The starting design was a 70-residue helical minibinder that lay with its first and third helices against the target, a 2-amino-4-hydroxy-6-hydroxymethyldihydropteridine diphosphokinase from the Terrabacteria group.

Target sequence: MTVAYLSLGANVGDRAGNLAAARRLLAVRGARPLRASSVRETEPFGVTDQPRFLNQVIEVDWTAGPRELLAAAKAVEAAVGRTPTYRWGPREIDVDILLFGDESVADPDLVIPHPGLGEREFVRELLVELRPDLVRT

Starting binder sequence: NDIEEFIENFLEIVEDVLEDKNFSEEKIEEVLEMFRKKIEEEFKKHPEITKEVYKEVYLKMLDKLAEVVQ

Computed backbone of the complex, before any changes:
Amino acid sequence: MTVAYLSLGANVGDRAGNLAAARRLLAVRGARPLRASSVRETEPFGVTDQPRFLNQVIEVDWTAGPRELLAAAKAVEAAVGRTPTYRWGPREIDVDILLFGDESVADPDLVIPHPGLGEREFVRELLVELRPDLVRT
Amino acid sequence: NDIEEFIENFLEIVEDVLEDKNFSEEKIEEVLEMFRKKIEEEFKKHPEITKEVYKEVYLKMLDKLAEVVQ
């Protein structure tokens, strides 16, 4: 059993509903949410015309490896992104793995700790809400 | 209709999840029928089917699916 931290981001459609659906779909796939940060609204990086993001970091339990968690994250993104013929479901979500226990991964398609932790202050701030021990010294 | 398409889309999610968890084909069919009934009953509780009702039912059914797969 490993504790992992995921970043959720939604900028289209019912953004709060997309976050809620993503948390539930993660639980359904075995990434059981333990705690969640506050929701933070941010501007899209490098683009001024896109809708603003709602962002949240969650702490999950996971029983398999980081690559299996990546596969689950991708499945959640796909399920939230499915387009019903009636506009009633969530539309888009980004699910990123920030941390996976104390592991480091440096694969082309999976980097842990996530590079966004070094690049985006709001991501660190949301993660620190759950892990105040990670404040840099 | 819109409700039936909602049901079909949701059942695709259910089927995908249960296949990933290696449920038998017989059990998958049983769960799909259960969800169809639950969704139909939830929509009957609402005199008008708005966008907010679809969202409410969607999230509620995801909670139920989490219970099934635990």

The binder's third helix ran along a target helix. Leu59 rested on the target's Ala20, Ala21 and Arg24, Leu62 on Arg24 and Leu25, and Leu65 and Val69 on Val28. Lys55 and Asp63 formed salt bridges with the target's Asp14 and Arg24, respectively, while Tyr54 met its Tyr86. From the binder's first helix, Glu5 and Asn9 reached the target loop at Thr85 and Pro84, Val17 touched Val28, and Asp20 and Lys21 met Arg29.

Nothing was measured in a laboratory: all structures and outcomes came from a predictive model. Each candidate was made from, and compared with, the best design so far, called the template.

L65H was predicted to reduce affinity sharply. The binder's leucine had lain against the target's Val28, whereas with histidine the model found no reliable placement for the binder. A polar imidazole ring was presumably a poor partner for the methyl groups of valine.

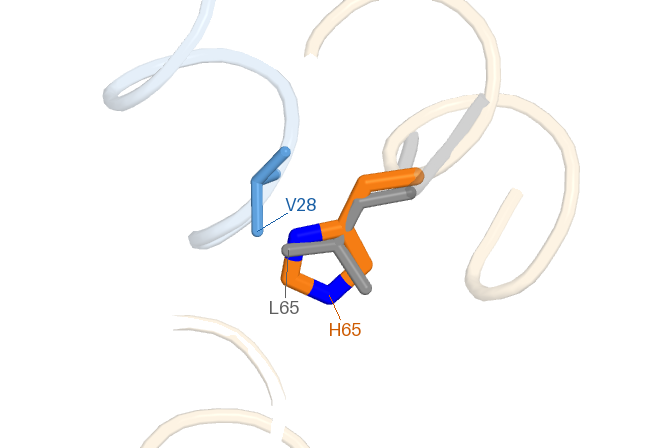
L65H is shown beside the target's Val28, with the old side chain gray, the new one orange and target residues blue. Only one of the repeated predictions is pictured each time, with dashes for its possible hydrogen bonds; the text follows the consensus of the predictions, so the two can differ.

L65Y also appeared, in the model, to impair binding severely. Leucine's contact with the target's Val28 again gave way to an uncertain complex. Tyrosine offers plenty of nonpolar surface, so the result suggested that size and shape mattered here as well as polarity.

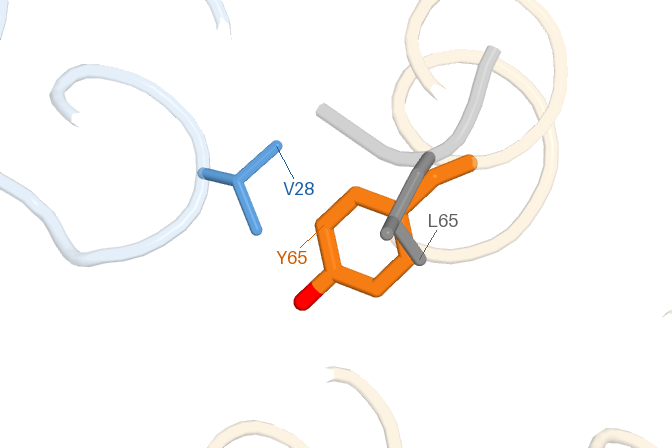
L65Y is shown with the target's Val28.

Under D63Y, the predicted interface became much weaker. The binder's aspartate had paired with the target's Arg24, and a bulky, neutral ring could not reproduce that salt bridge. Lost charge or added bulk might have been responsible, but the binder's position was too uncertain to tell.

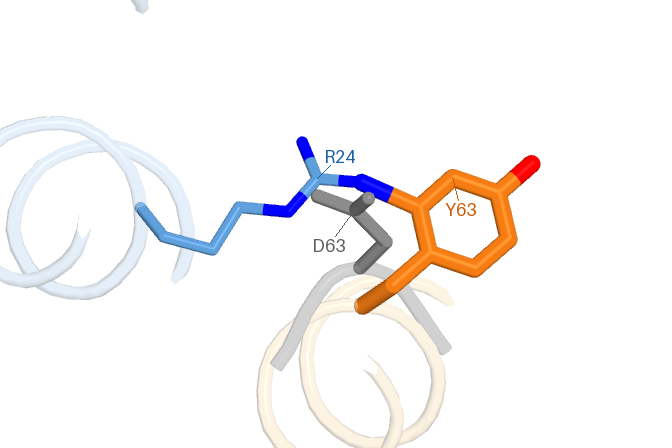
D63Y is shown with the target's Arg24.

For L62T, the computed verdict was weaker binding than the template's. The binder's leucine had covered the target's Leu25 and part of Arg24, whose side chain is hydrocarbon up to its charged tip. The candidate had no dependable binding mode. Threonine, shorter, more polar and less at home in a helix, probably could not fill the same space.

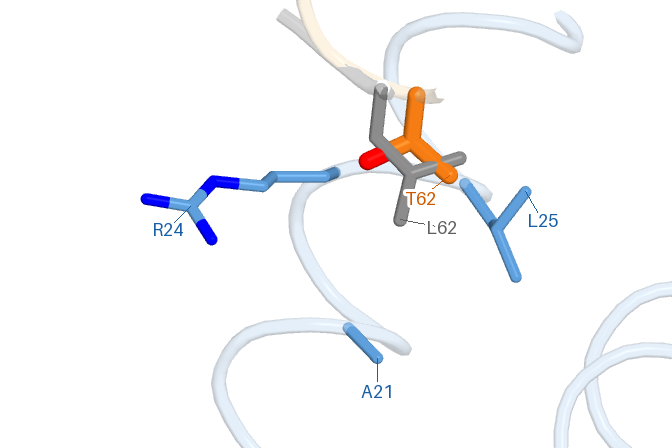
L62T is shown with the target's Ala21, Arg24 and Leu25.

Predicted affinity after Y54F stood level with that of the template. The binder's tyrosine had leaned on the target's Tyr86, while phenylalanine met the neighboring Thr85, and the binder's Tyr58 gained a contact with Ala21. The hydroxyl seemed dispensable, with either ring finding a partner on this loop. The mutation was not kept.

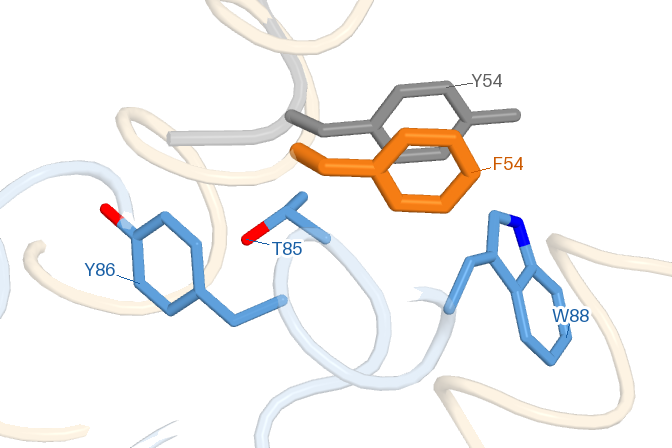
Y54F is shown with the target's Thr85, Tyr86 and Trp88.

E12P probably left the binder holding the target about as tightly, according to the model. Glutamate had only grazed the target's Arg82, and proline did the same, so little contact was at stake. Proline usually disturbs a helix, however, and this tolerance was no assurance that a real one would be unharmed. The template stayed as it was.

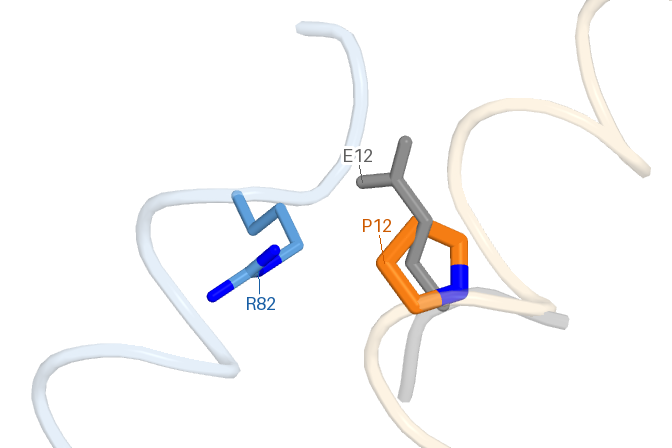
E12P is shown with the target's Arg82.

V17H was classed as affinity-reducing in the prediction. The binder's valine had sat against the target's Val28, and with histidine the complex could not be placed with confidence. As at position 65, a polar ring seemed ill suited to this small hydrophobic patch.

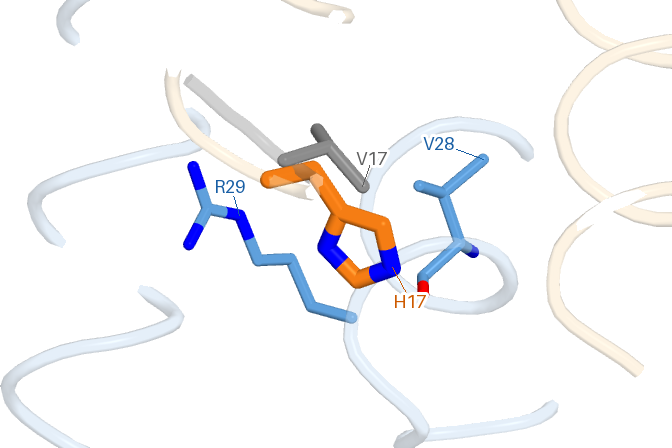
V17H is shown with the target's Val28 and Arg29.

I13W appeared to do serious damage to modelled binding. The binder's isoleucine had made only glancing contact with the target's Leu25 and Arg82, yet tryptophan left the whole arrangement in doubt. Losing such light contacts hardly explained the effect. The large indole may have crowded the interface or disturbed the binder's own packing.

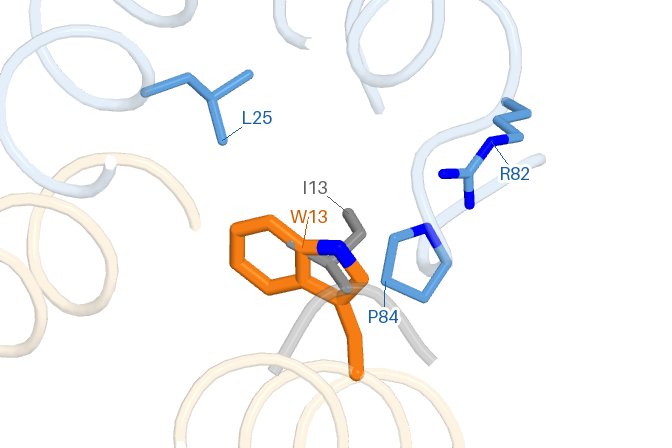
I13W is shown with the target's Leu25, Arg82 and Pro84.

With Y58F, the computed interface became neither stronger nor weaker. The binder's tyrosine had brushed the target's Ala21, Leu25 and Trp88, whereas phenylalanine settled against Thr83. The ring apparently sufficed without its hydroxyl in this setting, but brought no advantage, and tyrosine was retained.

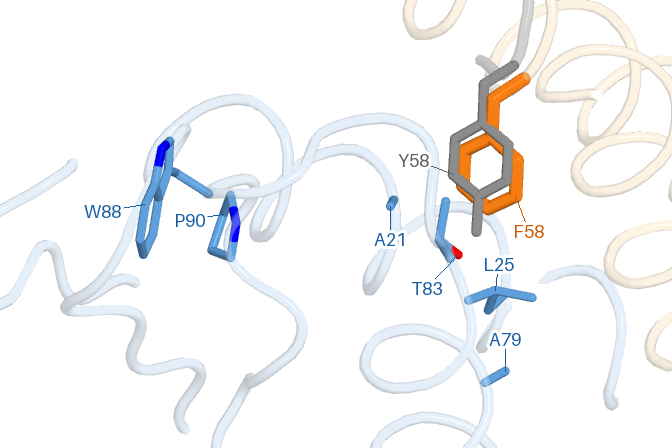
Y58F is shown with target residues including Ala21, Leu25, Thr83 and Trp88.

For L59E, the prediction was binding essentially unchanged from the template. The binder's leucine had spanned the target's Ala20, Ala21 and Arg24. Glutamate gave up the alanines but stayed against Arg24 and formed a salt bridge with it. The new ion pair plausibly offset the lost hydrophobic contact, and the template kept its leucine.

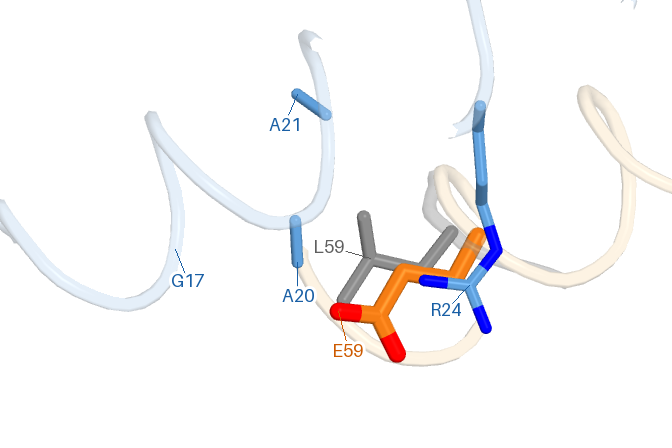
L59E is shown with the target's Gly17, Ala20, Ala21 and Arg24.

Expected affinity after D63E fell below that of the template. Aspartate's salt bridge with the target's Arg24 was replaced by no trustworthy arrangement, although glutamate carries the same charge. Charge alone was therefore not enough. The extra methylene may have put the carboxylate in a poorer position or made it more mobile.

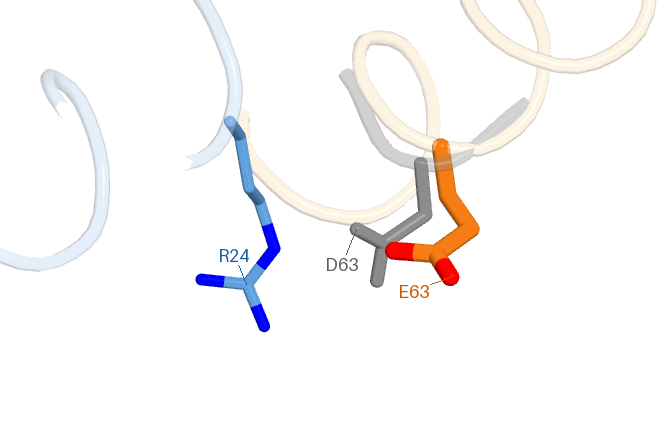
D63E is shown with the target's Arg24.

By the model's account, L65R probably left the binder holding the target far less tightly. A long cationic side chain replaced the leucine on the target's Val28, and no convincing complex emerged. Like histidine and tyrosine, arginine brought a polar group to a site that seemed to prefer compact hydrocarbon. Target arginines nearby may have added repulsion.

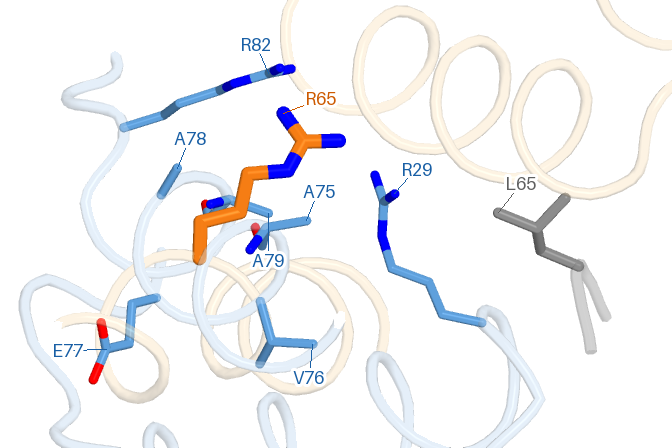
L65R is laid onto the template's pose, with target residues including Arg29, Ala79 and Arg82.

L65P was likewise rated strongly affinity-reducing in the prediction, and the binder's placement was again unresolved. Proline is nonpolar, but it lacks leucine's reach toward the target's Val28 and cannot donate a helical backbone hydrogen bond. Taken together, the substitutions at position 65 pointed to a need for an aliphatic side chain of the right size on an intact helix.

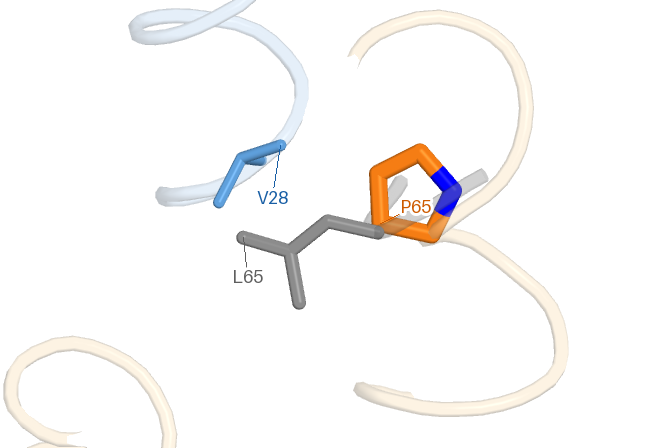
L65P is laid onto the template's pose beside the target's Val28.

L62W appeared to weaken predicted binding greatly. Leucine's fit against the target's Arg24 and Leu25 gave way to a complex the model could not settle. Since both the smaller threonine and the larger tryptophan fared worse, this site seemed to select for leucine's dimensions, and extra hydrophobic surface was no substitute.

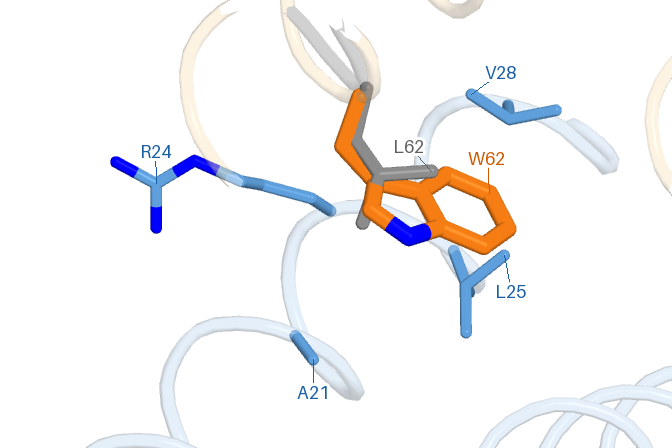
L62W is laid onto the template's pose with the target's Ala21, Arg24, Leu25 and Val28.

Under A66L, the modelled interface became stronger. The binder's alanine had scarcely reached the target's Val28, whereas leucine lay against both Ala27 and Val28. Elsewhere, the binder's Asn9 gained a hydrogen bond to the backbone of the target's Arg82, and its Tyr58 came to rest on Ala21. The longer side chain probably covered hydrophobic surface that alanine had left open, extending the row of Leu62, Leu65 and Val69. This candidate became the template.

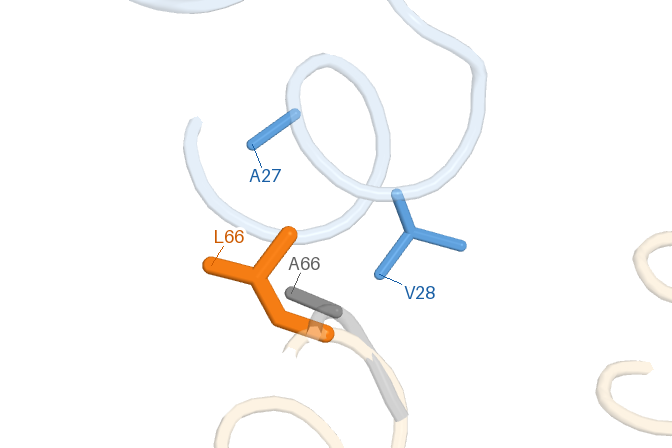
A66L is shown with the target's Ala27 and Val28.

For D63Q, the computed verdict was binding much weaker than that of the new template. Aspartate had both lain against the target's Arg24 and formed a salt bridge with it, while neutral glutamine made only marginal contact. Considered with the tyrosine and glutamate candidates, this suggested that the position needed both a negative charge and a short side chain.

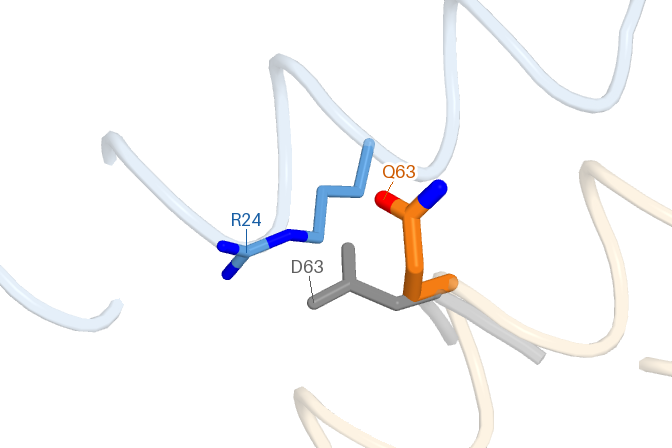
D63Q is shown with the target's Arg24.

Predicted affinity after E12H stood about level with the template's. In this template the binder's Glu12 formed a salt bridge with the target's Arg82, but histidine kept no lasting contact. The bridge from the binder's Asp20 to the target's Arg29 disappeared too. These ion pairs seemed to contribute little, perhaps because water competed for them, and the mutation was not adopted.

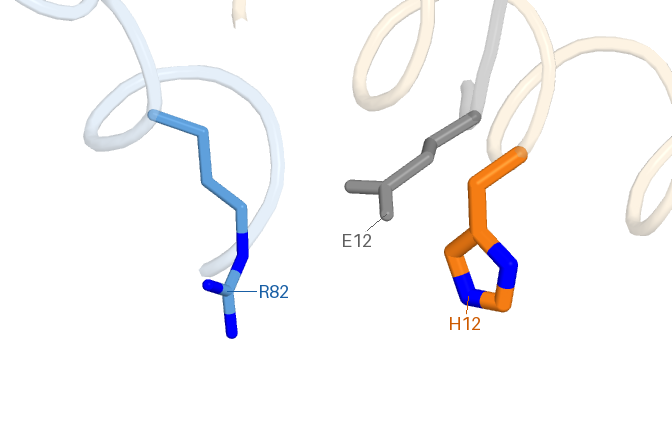
E12H is shown with the target's Arg82.

K55M probably left the binder holding the target far more tightly, the model indicated. Lysine had lain against the target's Asp14 and formed a salt bridge with it. Methionine surrendered the bridge, kept the contact and also reached the target's Gly17. Glycine leaves the backbone of a helix exposed, and a flexible nonpolar side chain could plausibly cover it without the cost of stripping water from a charge. The mutation was carried forward.

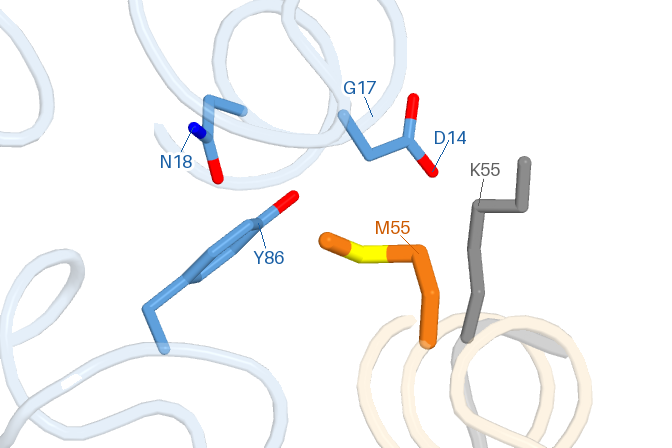
K55M is shown with the target's Asp14, Gly17, Asn18 and Tyr86.

The best design overall was thus K55M+A66L, with a confidently modelled interface and predicted binding far better than that of the starting design.

Final binder sequence: NDIEEFIENFLEIVEDVLEDKNFSEEKIEEVLEMFRKKIEEEFKKHPEITKEVYMEVYLKMLDKLLEVVQ

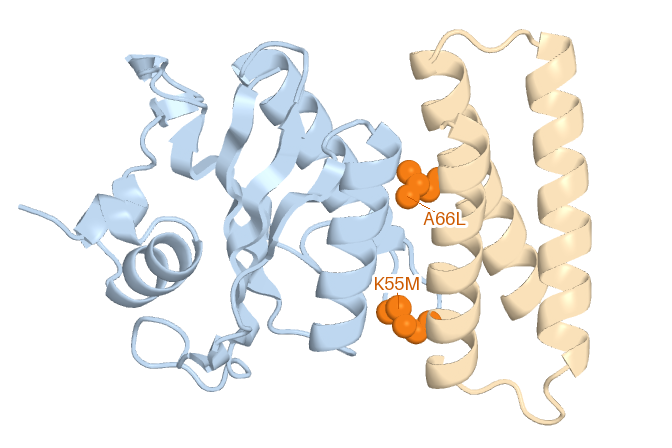
The final complex is shown with the target pale blue, the binder pale orange and the side chains changed by K55M+A66L as orange spheres.

In the final model, the binder's third helix followed the target from Asp14 to Val28, and its Tyr58 touched Ala21 and Thr83 and hydrogen-bonded to the backbone of Ala79. The binder's Phe6 and Tyr54 met the target's Pro84, Ile13 met Ala79, and Val17 now lay against Arg29. Its Glu12 and Asp16 paired with the target's Arg82 and Arg29, respectively.

For this target, the predictions favored a largely aliphatic strip along the binder's third helix: methionine at 55 over the target's Gly17, leucine at 62 against Ala21, Arg24 and Leu25, and leucines at 65 and 66 around Val28, next to the untested Val69. The charge they most clearly favored was aspartate at 63, facing the target's Arg24, where even glutamate fell short. On the first helix, they preferred isoleucine at 13 and valine at 17 to the rings tried there.

There was more latitude at binder positions 54 and 58, where either tyrosine or phenylalanine served, at 59, which accepted leucine or glutamate, and at 12. The predictions argued against bulky rings at 13, 62, 63 and 65, polar side chains at 17, 62 and 65, and proline at 65. They also discouraged keeping a salt bridge for its own sake, since the one to the target's Asp14 was better exchanged for nonpolar contact.